The starting design was an antibody Fv that sat with its heavy-chain loops against a loop and the adjoining helix of its target, a TrfB transcriptional repressor domain-containing protein from Acinetobacter. All structures and outcomes described here were computed rather than measured.

Target: MAGKSIYPNAITSEQWDDLLPCLDSMLDRTKTYCKEVLVNGKSVAEVAKKYDLQRQVVNKSVSKVYAIFSKKNAGKKDWVKLTIFVPKNVAQEILEIEKREHQSIGLNKSM

Starting design: VH: QVQLVQSGAEVKKPGASVKVSCKASGYTFTLYEMHWVRQAPGQGLEWMGYIFAGLGTTKYNEKFKGKATMTSDTSASTAYMELSSLRSDDTAVYYCARTTLTSHSLLYWGQGTTVTVSS VL: DIVMTQSPSTLSASVGDRVTITCKASQSVSDGLAWYQQKPGKAPKLLISDADNLQSGVPSRFSGSGSGTEFTLTISSLQPDDFATYFCQQTKYFPFTFGQGTKLEIK

Computed backbone of the complex, before any changes:
Amino acid sequence: MAGKSIYPNAITSEQWDDLLPCLDSMLDRTKTYCKEVLVNGKSVAEVAKKYDLQRQVVNKSVSKVYAIFSKKNAGKKDWVKLTIFVPKNVAQEILEIEKREHQSIGLNKSM
Amino acid sequence: QVQLVQSGAEVKKPGASVKVSCKASGYTFTLYEMHWVRQAPGQGLEWMGYIFAGLGTTKYNEKFKGKATMTSDTSASTAYMELSSLRSDDTAVYYCARTTLTSHSLLYWGQGTTVTVSS
Amino acid sequence: DIVMTQSPSTLSASVGDRVTITCKASQSVSDGLAWYQQKPGKAPKLLISDADNLQSGVPSRFSGSGSGTEFTLTISSLQPDDFATYFCQQTKYFPFTFGQGTKLEIK
């Protein structure tokens, strides 16, 4: 029953690192096998066998992590990551715009 | 069968250090947290921290940072805890313990290592 | 740190009695609560994980209940082998603190 993850939007390694503080109280073994599925594309069956778990238990943990990931980014459905070279003063303007857009997400939650 | 076998009793003088070992068998050492718990004479249990050999990560109770150092040797399936700058109030039984499959509850315990610090 | 308070500190009972030990957390730990039994000179033994999950090989007269801040361990009909000290431990937030213990003695 080996195969690749069926999650259509697997979490990137960088997104995983940003997510870790939200997972603080999880067992390290749980974080490890969730990363193997969500980041590295390992199958649930392969991971379940490795960690002596039922596939159902692995699926629940992976789904919980993905739900936390999705909620963390809920107000950012159409957001993209930019990697660009710009003059220093332009970078300050871009960071100001980013800060303002983050604040508008907070105001919308209040409404 | 899961077994955790700890090193033998130690008698130390104040200021010395001690390294307690916990040899694991019957499971894949790198896939579980190994916790350390102490029990002073006539007192309750106190959680000290854990090591997860699979990631090389440690988590310490703040009370024991600087006192305890947790390490492991994966090739020997052995966890270690070193206590430094020993004082008389470090006298206790020290246990290693492995978690359940799904929680931080401690299912398998070593037999304990008595560390006595006296002048 | 989450303070775990057990009551009573000492409990005297007879074989056949129903016994209840309470553990209170200073803040919610959801179902992250374990119960241990310890006999003199021995390592603790896990009885119950996740508030009510009885471990394999533990007699069915032991049961756990509760969530949030208040938890109970119940022994439905006390047996001679049950005289020991019992500890709760919260397992949700670092550091994973224990209660001070309840010594269960023969009356």

Numbering is sequential along each chain, and binder residues are marked heavy or light. Heavy Glu33, Tyr50, Phe52 and Thr57 surrounded target Asp28, while heavy Leu31, Tyr32 and Leu101 met target Arg29. Heavy Thr99 and His104 lay along the preceding target loop, where heavy Lys59 formed a salt bridge with target Asp24.

The first variant changed heavy Leu101 to Asp, and predicted affinity rose. Both residues made a backbone hydrogen bond to target Arg29 and rested against target Leu53, so the contacts did not explain the gain, although a negative charge near the arginine may have helped. This became the working design.

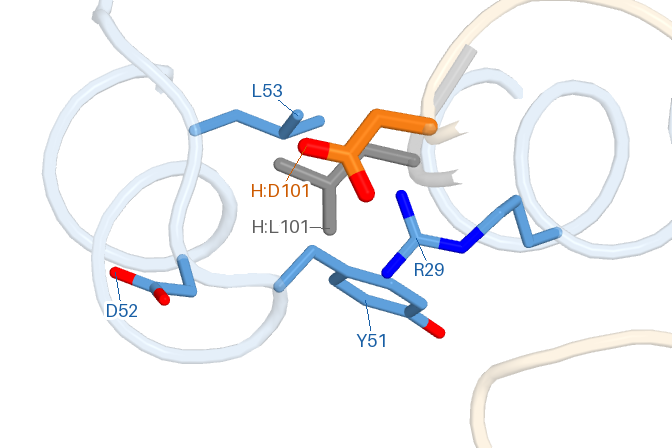
Heavy Leu101 to Asp near target Arg29 and Leu53, with the old side chain gray, the new one orange and target residues blue. Each close-up shows one of several predicted models, with close polar atoms joined by dashes; the description keeps to bonds found in a majority of the models.

Heavy Tyr32 to Asp with heavy Asp101 to Ile was predicted to disfavor complex formation strongly, and was set aside. Heavy Asp32 exchanged the tyrosine's hydrogen bond to target Arg29 for a salt bridge, but heavy positions 31 and 101 lost their backbone bonds to that arginine, and heavy Lys59 lost its salt bridge. The new charge pair apparently could not compensate.

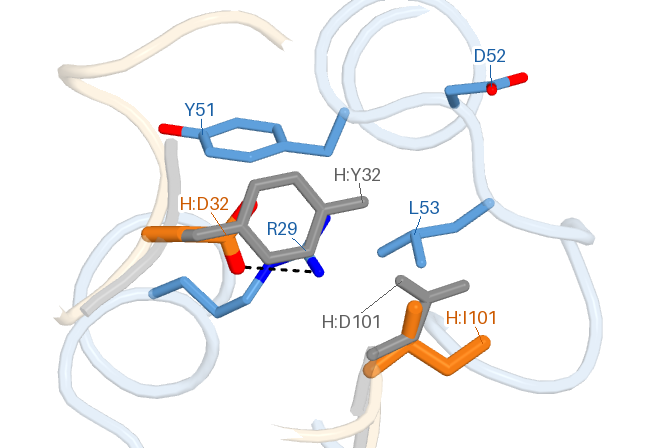
Heavy Tyr32 to Asp and Asp101 to Ile, with target Arg29, Tyr51 and Leu53.

Combining heavy Tyr32 to Glu, Phe52 to Asn and Lys59 to Tyr was expected to give a far looser binder, and the working design stood. Heavy Glu32 and Asp101 formed salt bridges with target Arg29, and heavy Asn52 hydrogen-bonded to target Asp28. However, the phenyl ring's packing disappeared, along with the salt bridge to target Asp24 and the hydrogen bonds from heavy Leu31 and Thr57. No single substitution could be blamed.

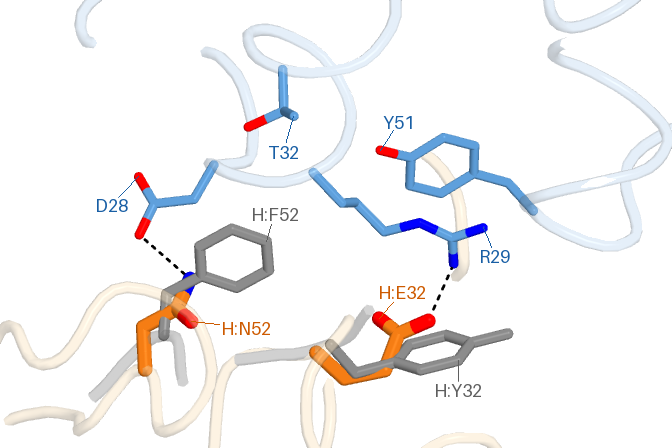
Heavy Tyr32 to Glu and Phe52 to Asn, with target Asp28 and Arg29.

With heavy Leu31 to Gly in place, the modelled target was engaged about as well as before. Contact with target Lys50 and Tyr51 vanished, but the bond to target Arg29 survived, suggesting that this position contributed mainly through its backbone. Leucine was retained.

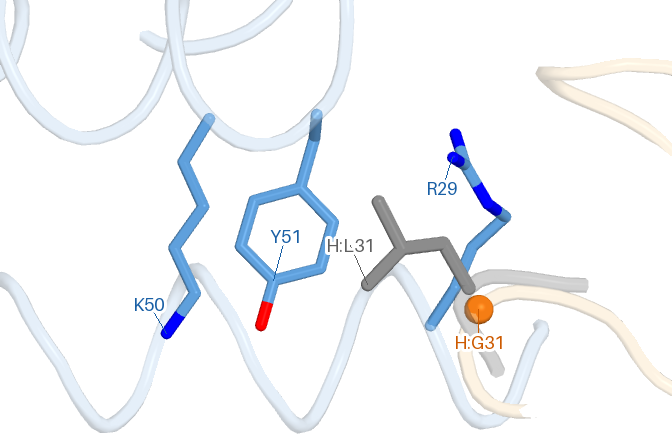
Heavy Leu31 to Gly, with target Arg29, Lys50 and Tyr51.

Heavy Glu33 to Asn with heavy His104 to Gln strengthened the computed interface. The glutamate had held a negative charge close to target Asp28, whereas the neutral asparagine hydrogen-bonded to both its side chain and its backbone. Heavy Gln104 bonded to the backbone of target Asp24 and Met26 instead of Ser25, and light Phe94 gained a backbone bond to target Asp24. Relieved repulsion and new bonds plausibly outweighed the losses, which included the heavy Lys59 salt bridge and the heavy Tyr32 hydrogen bond. Both substitutions were carried forward.

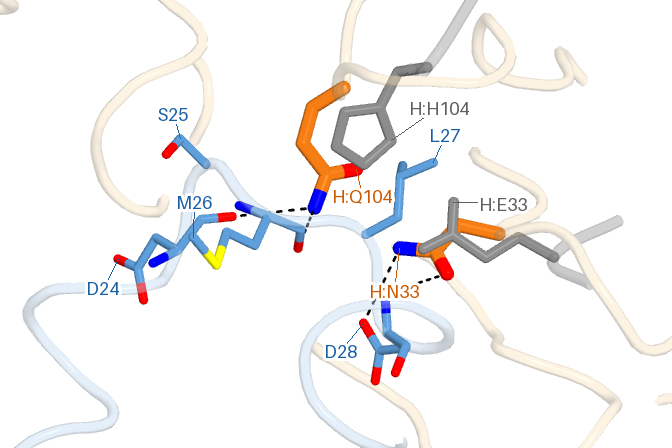
Heavy Glu33 to Asn and His104 to Gln, along target Asp24 through Asp28.

Following heavy Phe52 to Trp, heavy Thr57 to Ile and light Tyr93 to Lys, predicted affinity was higher. The larger indole still covered target Asp28 and Arg29 and now reached Thr32. The isoleucine traded a hydrogen bond to target Asp28 for packing, and the lysine only grazed target Asp24. Broader coverage of the helix was a likely cause, though it was not isolated. All three joined the working design.

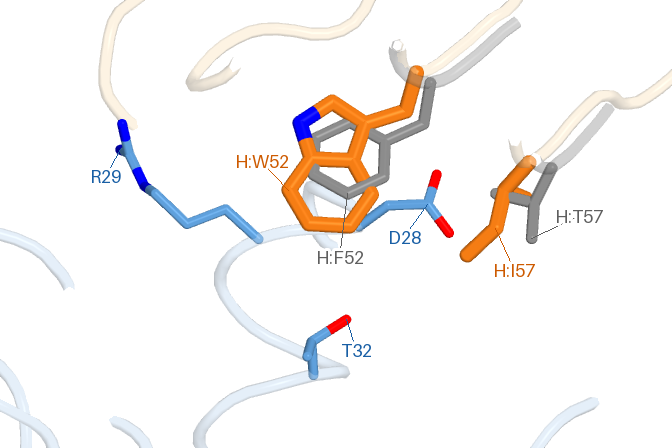
Heavy Phe52 to Trp and Thr57 to Ile, with target Asp28, Arg29 and Thr32.

Heavy Thr102 to Tyr with light Lys92 to Gly left predicted complex formation essentially unaffected. The tyrosine reached target Val57 without evident benefit, and the glycine, like the lysine, merely skirted target Asp24 and Ser25. Neither was kept.

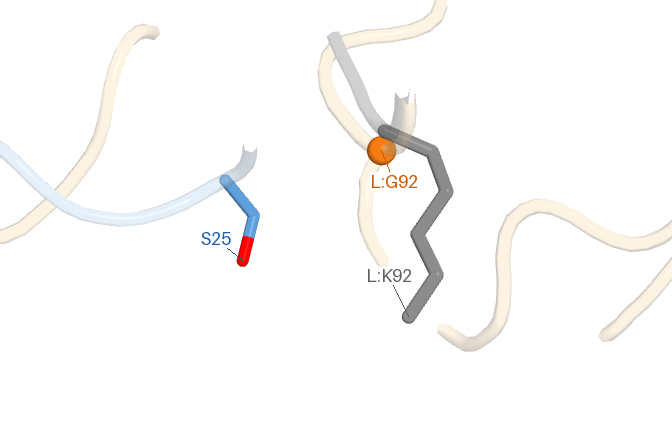
Light Lys92 to Gly beside target Ser25.

Light Phe94 to Tyr was expected to make the binder neither appreciably tighter nor looser. Contacts with target Asp24 persisted, and the added hydroxyl bonded to target Lys31, perhaps only repaying the cost of displacing water. Phenylalanine stayed.

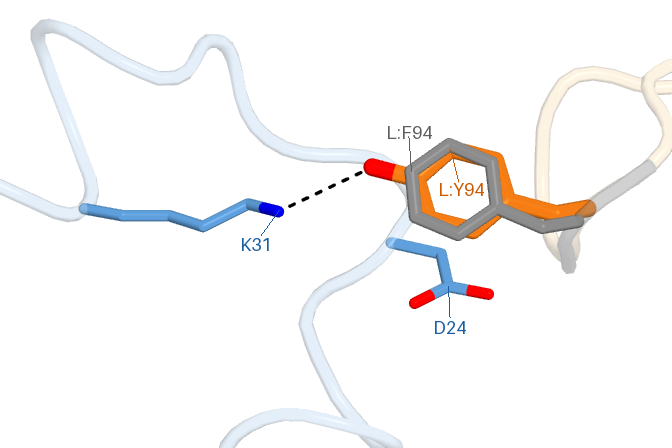
Light Phe94 to Tyr, with target Asp24 and Lys31.

With light Phe96 to Asn, the modelled target was engaged less well. The ring had leaned against target Asp24, but the smaller amide found no lasting contact, and heavy Gln104 lost its packing against target Met26. The ring, which was retained, may have supported this whole edge of the site.

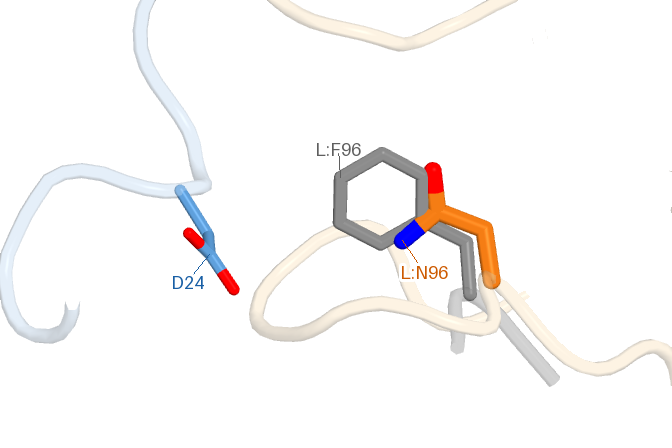
Light Phe96 to Asn beside target Asp24.

Heavy Thr102 to Met with light Lys92 to Tyr left the computed interface about as strong. The methionine met target Val57, and the tyrosine made a main-chain hydrogen bond with target Ser25. Extra contacts at these margins again seemed to add little, and neither substitution was adopted.

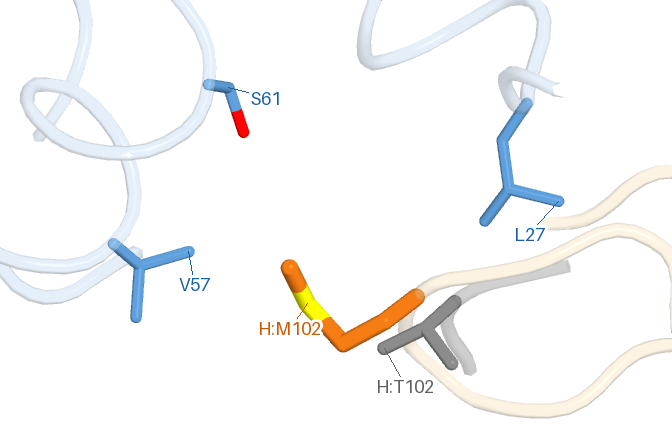
Heavy Thr102 to Met, with target Leu27, Val57 and Ser61.

After heavy Leu31 to Gly, Asn33 to Glu and Gln104 to His, predicted affinity was lower. A negative charge returned beside target Asp28, and heavy Asp101 lost its backbone bond to target Arg29, although the histidine still bonded to the target loop. Since the glycine alone had earlier been tolerated, the two reversions were the likelier cause. The variant was dropped.

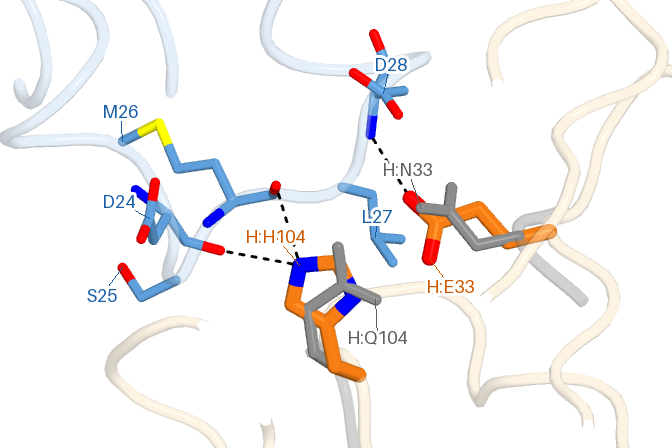
Heavy Asn33 to Glu and Gln104 to His, along target Asp24 through Asp28.

Heavy Ser103 to Thr with heavy Gln104 to Tyr was predicted to disfavor the complex greatly, and was discarded. The binder could not be placed reliably, so there were no new contacts to interpret. A bulky ring may not have fitted where glutamine had followed target Ser25 through Leu27, but the threonine could also have contributed.

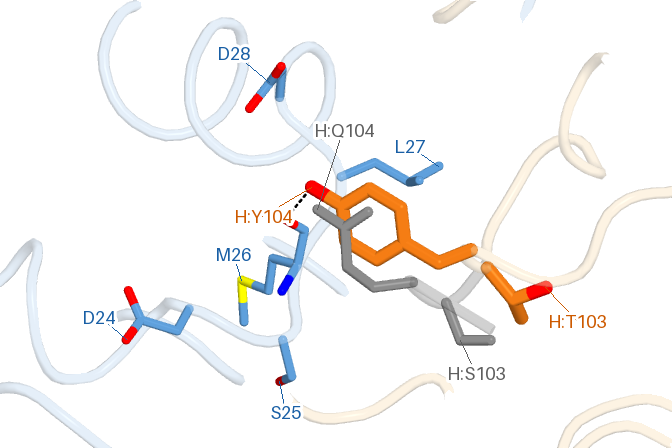
Heavy Ser103 to Thr and Gln104 to Tyr, with target Asp24 through Asp28.

Heavy Trp52 to Asn with light Lys92 to Thr gave a far looser binder in the prediction. The asparagine only brushed target Asp28 and left Arg29 and Thr32, while heavy Leu31 lost its bond to target Arg29 and heavy Asn33 its bond to the target backbone. Other changes at light position 92 had been tolerated, which pointed to the missing indole. The working design was unchanged.

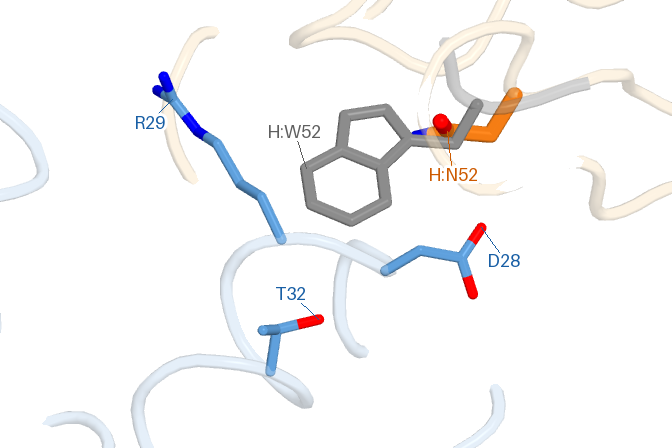
Heavy Trp52 to Asn, with target Asp28, Arg29 and Thr32.

With heavy Tyr32 to Phe, modelled engagement was much the same. The tyrosine no longer hydrogen-bonded to target Arg29 in the working design, and either ring made only glancing contact, so the hydroxyl appeared dispensable. Tyrosine remained.

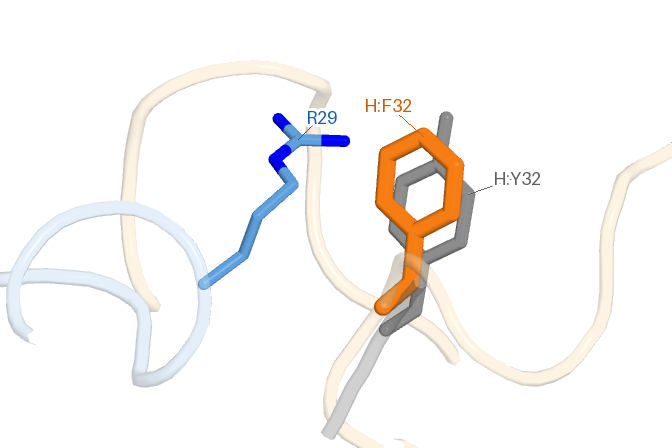
Heavy Tyr32 to Phe beside target Arg29.

Heavy Tyr50 to Phe with heavy Ile57 to Leu weakened the computed interface. Removing the hydroxyl eliminated a hydrogen bond to target Asp28, and neither new side chain sat closely against that residue. The fit there seemed sensitive even to conservative substitutions, and the pair was not kept.

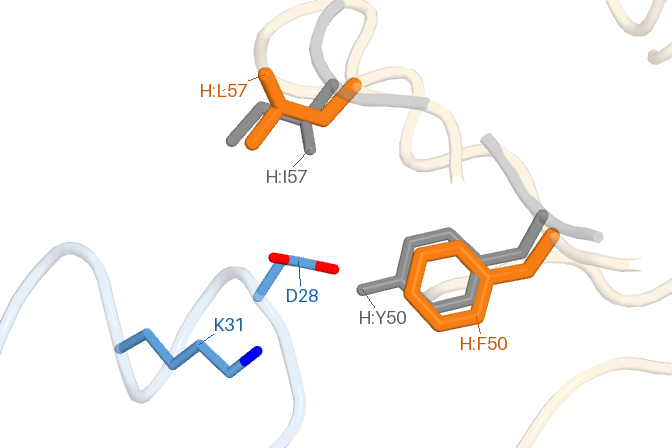
Heavy Tyr50 to Phe and Ile57 to Leu, with target Asp28 and Lys31.

Following heavy Asn33 to Asp and Trp52 to Phe, predicted affinity fell. The aspartate, though shaped like asparagine, put a like charge beside target Asp28, and the smaller ring no longer reached target Thr32. Either could have caused the decline, and neither was adopted.

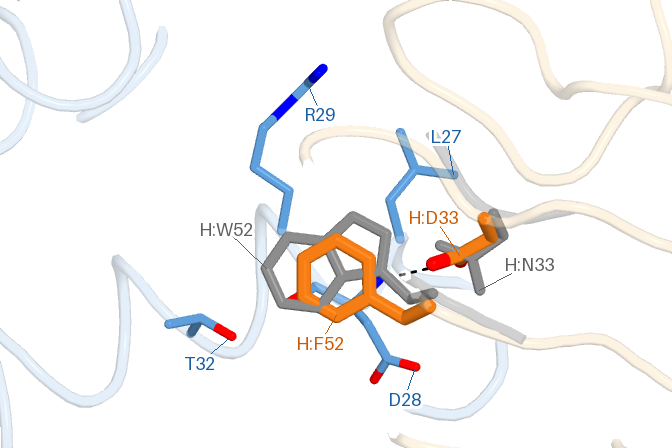
Heavy Asn33 to Asp and Trp52 to Phe, with target Asp28, Arg29 and Thr32.

The best design overall was the sixth variant, carrying heavy Asn33, Trp52, Ile57, Asp101 and Gln104 with light Lys93. Its interface was modelled with confidence, and its predicted binding was far better than that of the starting design.

Final design: VH: QVQLVQSGAEVKKPGASVKVSCKASGYTFTLYNMHWVRQAPGQGLEWMGYIWAGLGITKYNEKFKGKATMTSDTSASTAYMELSSLRSDDTAVYYCARTTDTSQSLLYWGQGTTVTVSS VL: DIVMTQSPSTLSASVGDRVTITCKASQSVSDGLAWYQQKPGKAPKLLISDADNLQSGVPSRFSGSGSGTEFTLTISSLQPDDFATYFCQQTKKFPFTFGQGTKLEIK

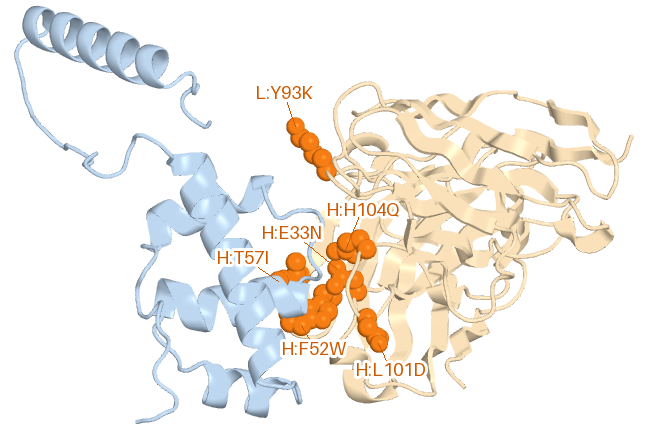
The final complex, with the target pale blue, the binder pale orange and side chains that differ from the start as orange spheres.

The predictions favored a binder that enclosed target Asp28 with neutral hydrogen-bond donors and close packing: an amide at heavy 33, a tyrosine at heavy 50, a large aromatic ring at heavy 52 and an isoleucine at heavy 57. Target Arg29 was best held by the backbones of heavy 31 and 101, with aspartate preferred at the latter. The target loop from Asp24 to Leu27 suited glutamine at heavy 104 and aromatic rings at light 94 and 96. Several of these preferences rested on substitutions made together.

The predictions disfavored variants with an acid at heavy 32 or 33, a small polar residue at heavy 52 or light 96, or added bulk at heavy 103 and 104 together. Extra contacts from heavy 102 or light 92 brought no clear gain, and new salt bridges to target Arg29 did not rescue variants that had lost the surrounding packing and backbone bonds.